Designing a minibinder against a Pseudonocardiaceae C2H2-type domain-containing protein

The target was a C2H2-type domain-containing protein from Pseudonocardiaceae.

Target sequence: MTRKHVIVPPFRDLDPELELAERLLAQGNPWLDGVVAALPDEPAAADRLNRILAGTGAAPRLRRAGNGWRVVHVTSWPGCGDLVAGASGLAGLVAYGGWRRLKRCAVCAQAFCDRTSGCSRRWCSGHRPHAEPGTSGVH

Starting binder sequence: MKTVDEFLAEITEEFPDPFKGMPREMIAQFMKNAYAFEKEANGASPPSPEEVRRIEEVARRRAA

Structure prediction before any mutation:
Amino acid sequence: MTRKHVIVPPFRDLDPELELAERLLAQGNPWLDGVVAALPDEPAAADRLNRILAGTGAAPRLRRAGNGWRVVHVTSWPGCGDLVAGASGLAGLVAYGGWRRLKRCAVCAQAFCDRTSGCSRRWCSGHRPHAEPGTSGVH
Amino acid sequence: MKTVDEFLAEITEEFPDPFKGMPREMIAQFMKNAYAFEKEANGASPPSPEEVRRIEEVARRRAA
Repeated sequence: MTRKHVIVPPFRDLDPELELAERLLAQGNPWLDGVVAALPDEPAAADRLNRILAGTGAAPRLRRAGNGWRVVHVTSWPGCGDLVAGASGLAGLVAYGGWRRLKRCAVCAQAFCDRTSGCSRRWCSGHRPHAEPGTSGVH
Repeated sequence: MKTVDEFLAEITEEFPDPFKGMPREMIAQFMKNAYAFEKEANGASPPSPEEVRRIEEVARRRAA
């Protein structure tokens, strides 16, 4: 029996933290890459993500967001703010059932997040398998 | 519940170069924080002084 529906996380509400996570993954951040490396073992990936959040002392704070409020995670540790924010972005994604969206590029093995509605992307943004072949975008 | 040595082996393998540029005291505190969270999540007592000593020894070797 196979699942047919695809959960579409509220990506707009997960940003900017999810965007930061994607940037860190694209840069080869070893912490977040380690989380994705555990997949498809979701409990193991969650353990790794929690080790990052706990290890950095990530703590919830309130931030005003438009007319409302949102919980964000911050740390006082030097140099870890982006890591904590990105890890929180992944935590938000998976809280909406988004584990399967964390993938490795079929060409270069770079970890990335698939934001397509069908969760059908197989390559990172740098390795699309077919571009317009007659007009590679350069003269 | 993982022993402290099992935990330390896992975190080292999971993050093969996780602490580049991090002072040894931060490495030790990171590992203590993460292990303490796992203890609490499993209903166990906080890390013992012996477990803390073991974490600090491993953190120093990682920093060297």

All structures and binding outcomes described here were predicted by computation, and none was measured in an assay.

The first variant, F30H/F37Y, was predicted to destabilize the complex severely compared with the starting design, which served as the reference until something improved on it. In the binder's second helix, F30 had nestled among target residues W31, I52, G55, T56 and W77, while F37 lay against target N50 and A54. The variant could not be placed reliably. A polar histidine may have suited that largely nonpolar patch poorly, although the two substitutions were not separated.

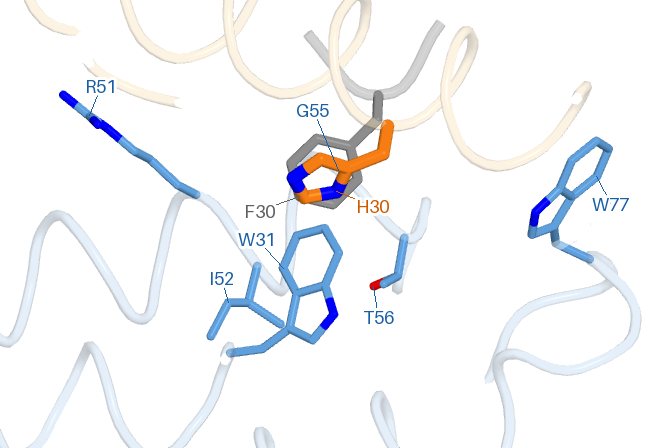
F30H near target W31, I52 and W77, with the old side chain gray, the new one orange and target residues blue. Dashes in these pictures mark polar contacts in a single prediction; the description keeps to bonds found in a majority of the models.

With F15L/P18I, in the first helix, predicted affinity fell. Binder F15 had reached target W31, R48 and I52, but leucine kept only W31, and binder F30 also lost touch with I52. Isoleucine met target W31 just as proline had, so the smaller side chain at position 15 seemed the likelier cause.

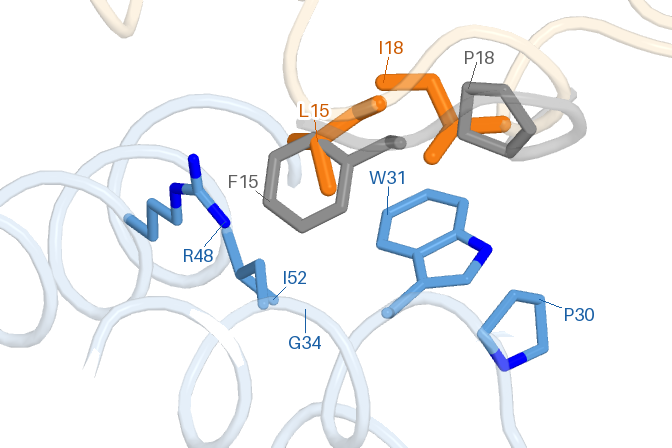
F15L/P18I with target W31, R48 and I52.

F7I was predicted to destabilize the complex. The first-helix phenylalanine had rested against target R51, whereas isoleucine only grazed it, and binder A34 lost its R51 contact too. A flat ring can lie along an arginine in a way that a short, branched side chain probably could not.

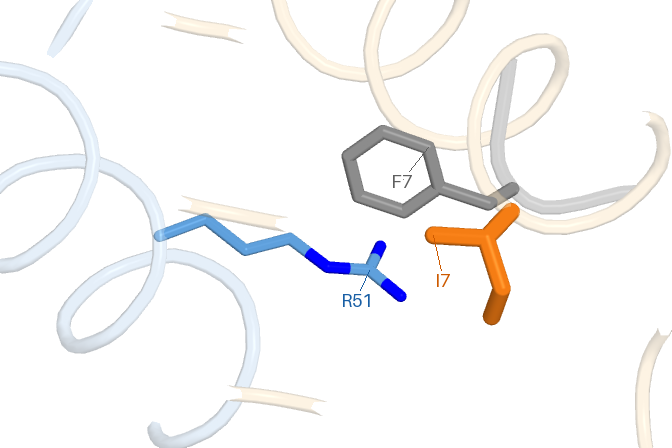
F7I beside target R51.

E10Y sent predicted affinity sharply down. Binder E10, also in the first helix, had formed a salt bridge with target R51, and no dependable binding arrangement emerged with tyrosine. Trading a negative charge for a bulky, neutral ring plausibly deprived the arginine of an important partner.

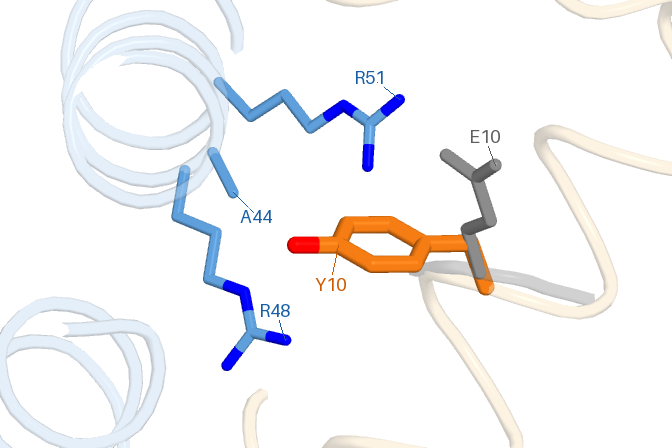
E10Y overlaid on the reference pose, with target A44, R48 and R51.

A34V left predicted affinity essentially unchanged and was not kept. Alanine and valine both touched target R51 from the second helix, so the extra bulk appeared to be tolerated without adding anything.

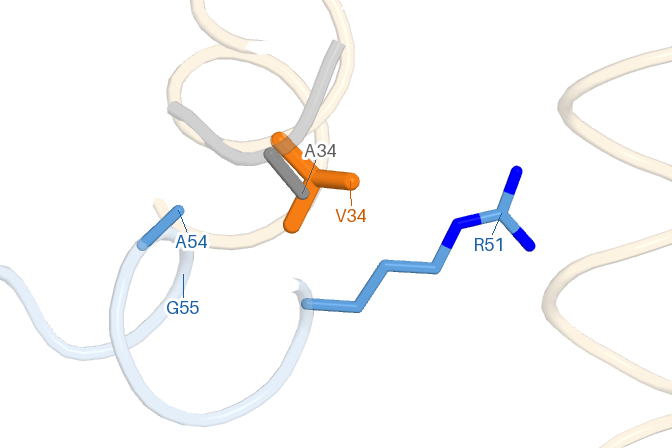
A34V with target R51, A54 and G55.

A34V/R62I was predicted to stabilize the complex and became the reference. Valine again lay against target R51, while position 62, in the binder's third helix, had no lasting target contact before or after. Since A34V alone had been neutral, the gain seemed to need R62I, by itself or together with the valine. The contacts did not reveal why.

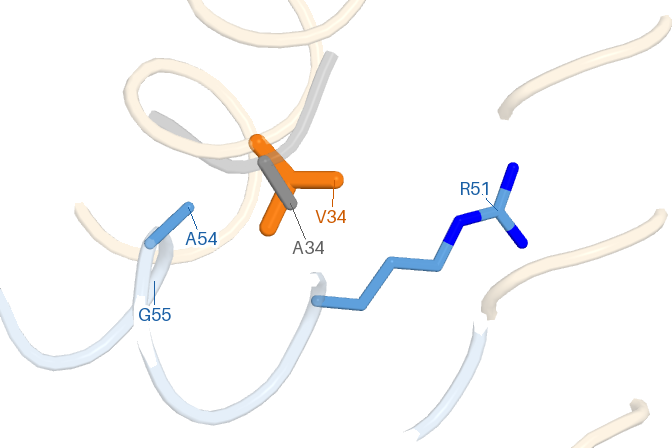
A34V, from the A34V/R62I variant, with target R51, A54 and G55.

M22L, in a binder loop, made little difference to predicted affinity and was set aside. Leucine settled against target W31, which methionine had only brushed. Binder P18 also picked up target P30, and binder F15 exchanged target R48 for R51, but the rearrangement brought no clear benefit.

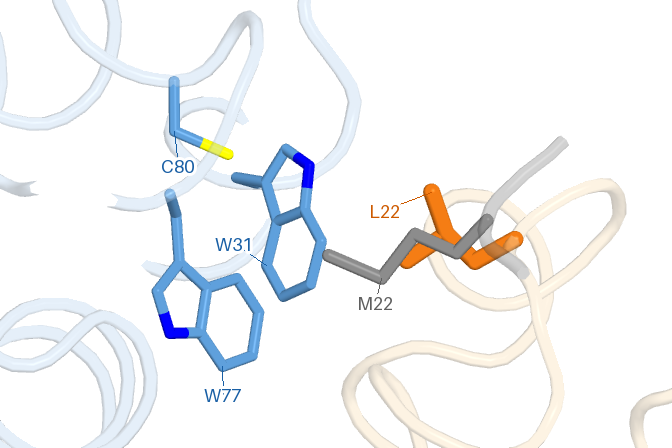
M22L near target W31, W77 and C80.

Predicted affinity dropped steeply with F30Q. The reference's phenylalanine had covered target W31, G55, T56 and W77, and with glutamine the binder's placement became uncertain. This single substitution suggested that a flexible, polar side chain could not stand in for the hydrophobic ring.

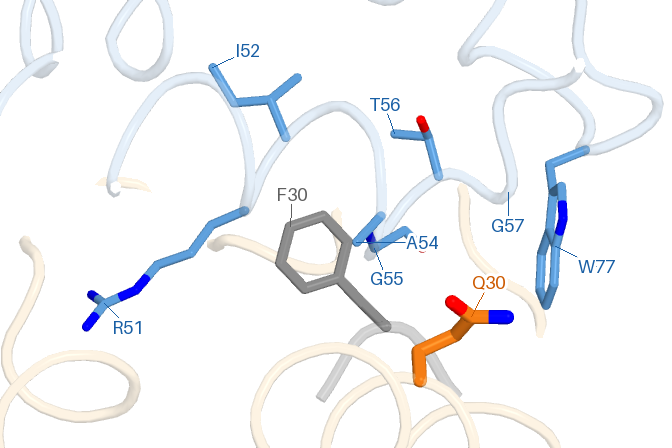
F30Q with target I52, G55, T56 and W77.

F30W was predicted to destabilize the complex greatly. Tryptophan retained target W31, G55 and W77 and reached R51, but gave up T56, while binder F15 came away from target I52. Being aromatic was apparently not enough, and the larger ring may have disturbed the fit around it.

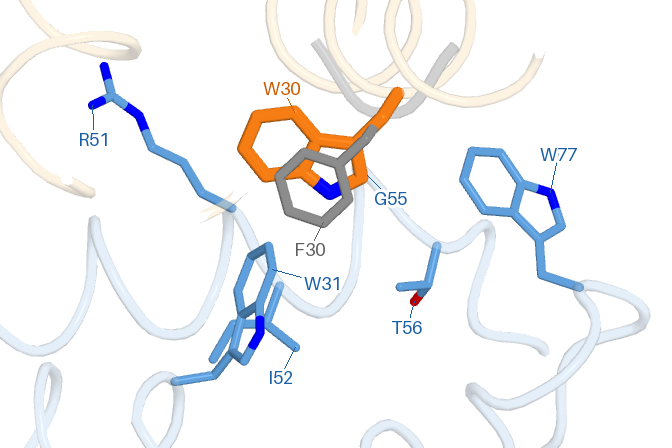
F30W among target W31, R51, T56 and W77.

E14Q raised predicted affinity and was carried into the reference. In the first helix, both residues leaned on target R48 and hydrogen-bonded to it through their own backbone. Glutamate's packing and salt bridge with target R51 gave way to a hydrogen bond from glutamine. With binder E10 and E38 already pairing with that arginine, a neutral partner may have eased the crowding of negative charge.

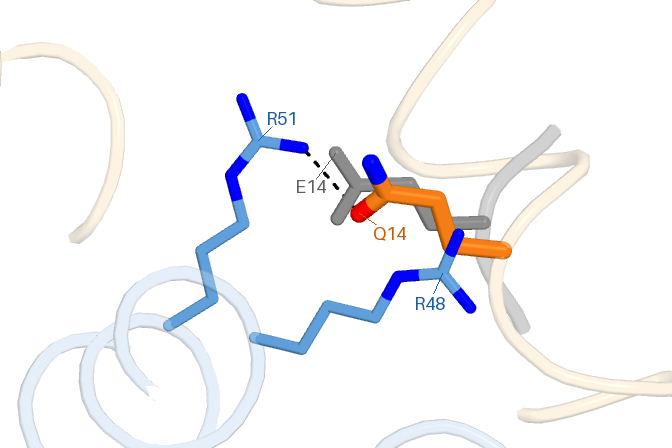
E14Q beside target R48 and R51.

For E10D/F15H, predicted affinity fell a long way. Aspartate preserved the salt bridge to target R51, but histidine merely skimmed target A37 and R48, where phenylalanine had engaged W31, G34, R48 and I52. Binder F7 also left target R51, and Q14 lost its backbone hydrogen bond to target R48. Lost hydrophobic packing at position 15 was a plausible cause, though the shorter acid could have contributed.

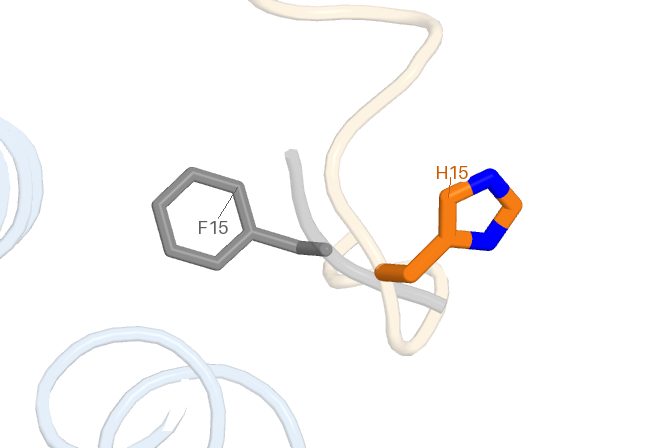
F15H, with the reference binder overlaid on the variant's pose.

Q14L/N33L was predicted to be strongly destabilizing. The leucines still touched target R48 and G55, respectively, but the hydrogen bonds from binder Q14 to target R48 and R51 disappeared, as did the one from second-helix N33 to the target's G55 backbone. Packing shifted elsewhere too, with binder F30 losing target W77. Nonpolar contact seemed a poor replacement for hydrogen bonding at one or both positions.

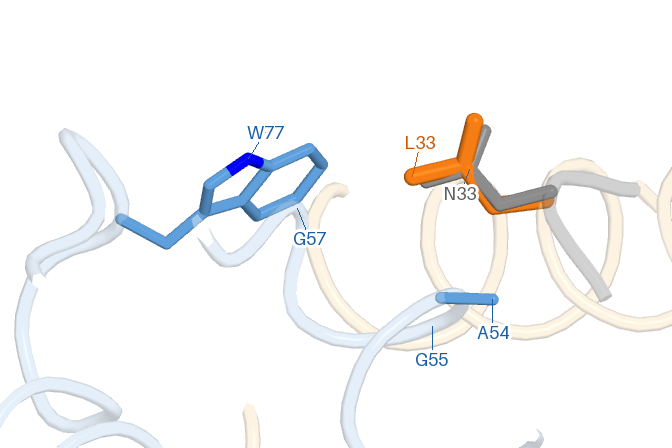
N33L near target A54, G55, G57 and W77.

Q14E/F37Y lowered predicted affinity. Glutamate restored the salt bridge with target R51, and tyrosine added a hydrogen bond to target N50 while staying against N50 and A54. Both interactions looked attractive, yet undoing the helpful E14Q could have accounted for the decline, leaving tyrosine's own effect unclear.

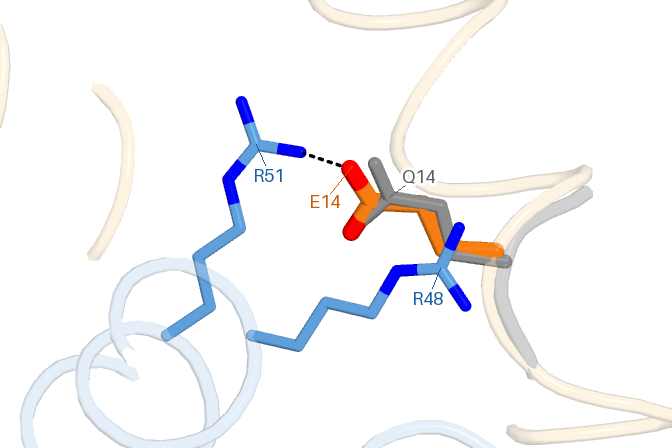
Q14E beside target R48 and R51.

F15W/F30V brought a large fall in predicted affinity, and no trustworthy model of the complex resulted. The binder's phenylalanines had both bordered target W31. Enlarging one while shrinking the other probably spoiled that fit, though their shares of the loss were unknown.

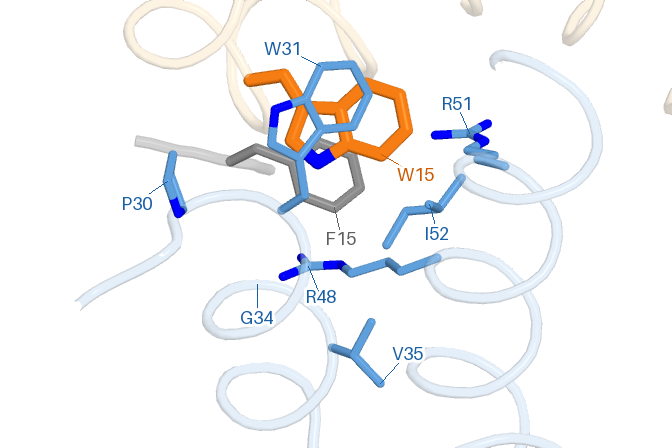
F15W with target W31, G34, R48 and I52.

With F7W, the complex was predicted to be less stable. Tryptophan made only glancing contact with target R51, where phenylalanine had sat snugly. Together with F7I, this suggested that the position depended on phenylalanine's shape more than on hydrophobicity or aromaticity alone.

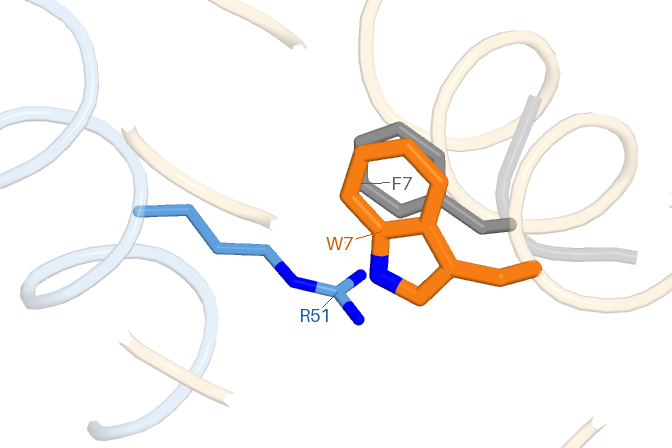
F7W beside target R51.

F15Y/F30V cut predicted affinity drastically and left the binding geometry unresolved. Tyrosine added a hydroxyl to the ring that had faced target W31 and I52, while valine removed the ring that had spanned target W31 and W77. Both variants containing F30V fared badly, so the valine may have been enough, and tyrosine could not be judged separately.

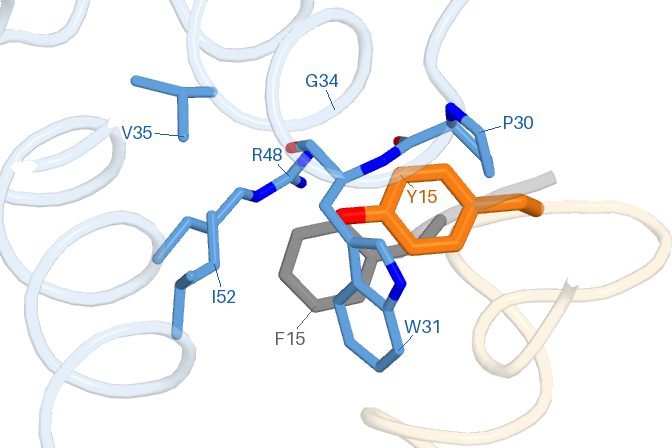
F15Y overlaid on the reference pose, with target W31, G34, R48 and I52.

Predicted affinity rose with P16R/Y35W, which became the reference. Binder P16, in the first helix, had touched target P30, but arginine found no persistent partner, and second-helix position 35 had none in either form. Elsewhere, binder P18 gained target P30, and binder F15 gained target R51 as F7 lost it. Binder Q14 traded its earlier hydrogen bonds for one to the backbone of target R48. The benefit may have come indirectly from this reseating, and neither substitution could be credited alone.

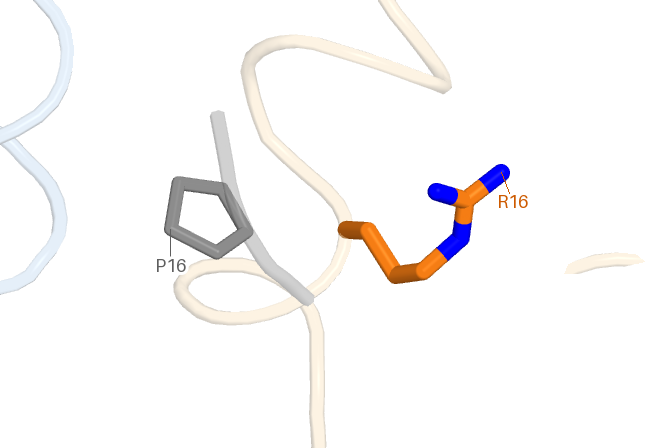
P16R, with the earlier binder overlaid on the variant's pose.

F30E/E38D was predicted to destabilize the complex heavily, with no convincing placement of the binder. Glutamate put a charge where phenylalanine had met target W31 and W77, and aspartate shortened the second-helix side chain that had formed a salt bridge with target R51. The cost of burying a charge fitted the earlier sensitivity of position 30, but E38D may have added to the loss.

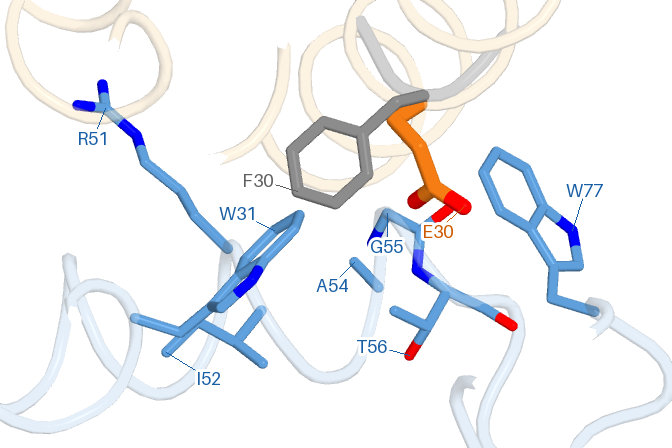
F30E overlaid on the reference pose, with target W31, G55, T56 and W77.

After F37Q, predicted affinity held about level, and the reference stayed as it was. Glutamine kept target A54 but let go of N50. Meanwhile, binder F7 regained target R51, binder F30 regained target I52, and Q14 moved its hydrogen bond from target R48 to R51. Either the ring at position 37 mattered little or these shifts made up for it.

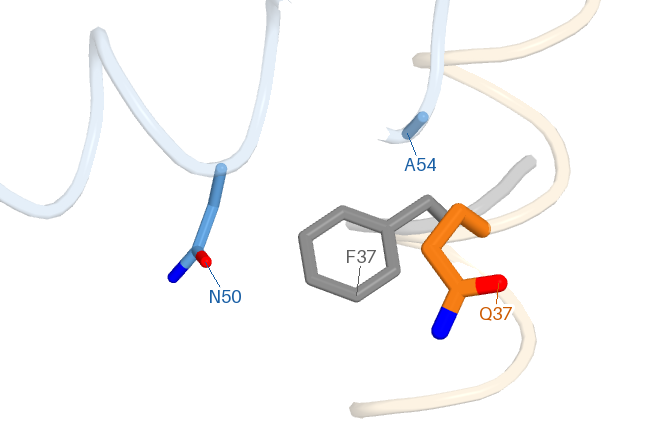
F37Q beside target N50 and A54.

The best design overall carried E14Q/P16R/A34V/Y35W/R62I. Its predicted affinity was far above that of the starting binder, and its interface was modelled with confidence.

Final binder sequence: MKTVDEFLAEITEQFRDPFKGMPREMIAQFMKNVWAFEKEANGASPPSPEEVRRIEEVARRIAA

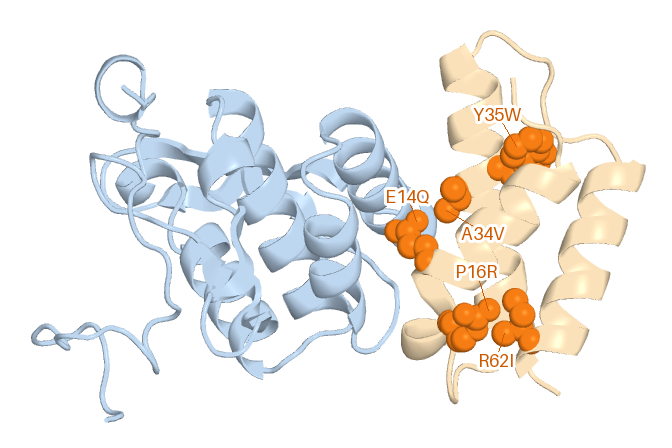
The final complex, with the target pale blue, the binder pale orange and the side chains that differ from the start as orange spheres.

Against this target, the predictions favored phenylalanine at binder positions 15 and 30, covering the hydrophobic surface formed by target W31, I52 and W77. Around target R48 and R51, they favored a neutral glutamine at binder position 14 and phenylalanine at 7, with the glutamates at 10 and 38 retained as salt-bridge partners. Binder N33 supplied a hydrogen bond to the target's G55 backbone, although neither it nor E38 was changed alone. Positions 22, 34 and 37 tolerated leucine, valine and glutamine, respectively, and some gains involved residues with no lasting target contact. The predictions argued against polar, charged, smaller or larger replacements at position 30, against tyrosine at 10, and against replacing Q14 and N33 together with leucines. Every variant that altered F15 also lost predicted affinity, though each carried a second substitution.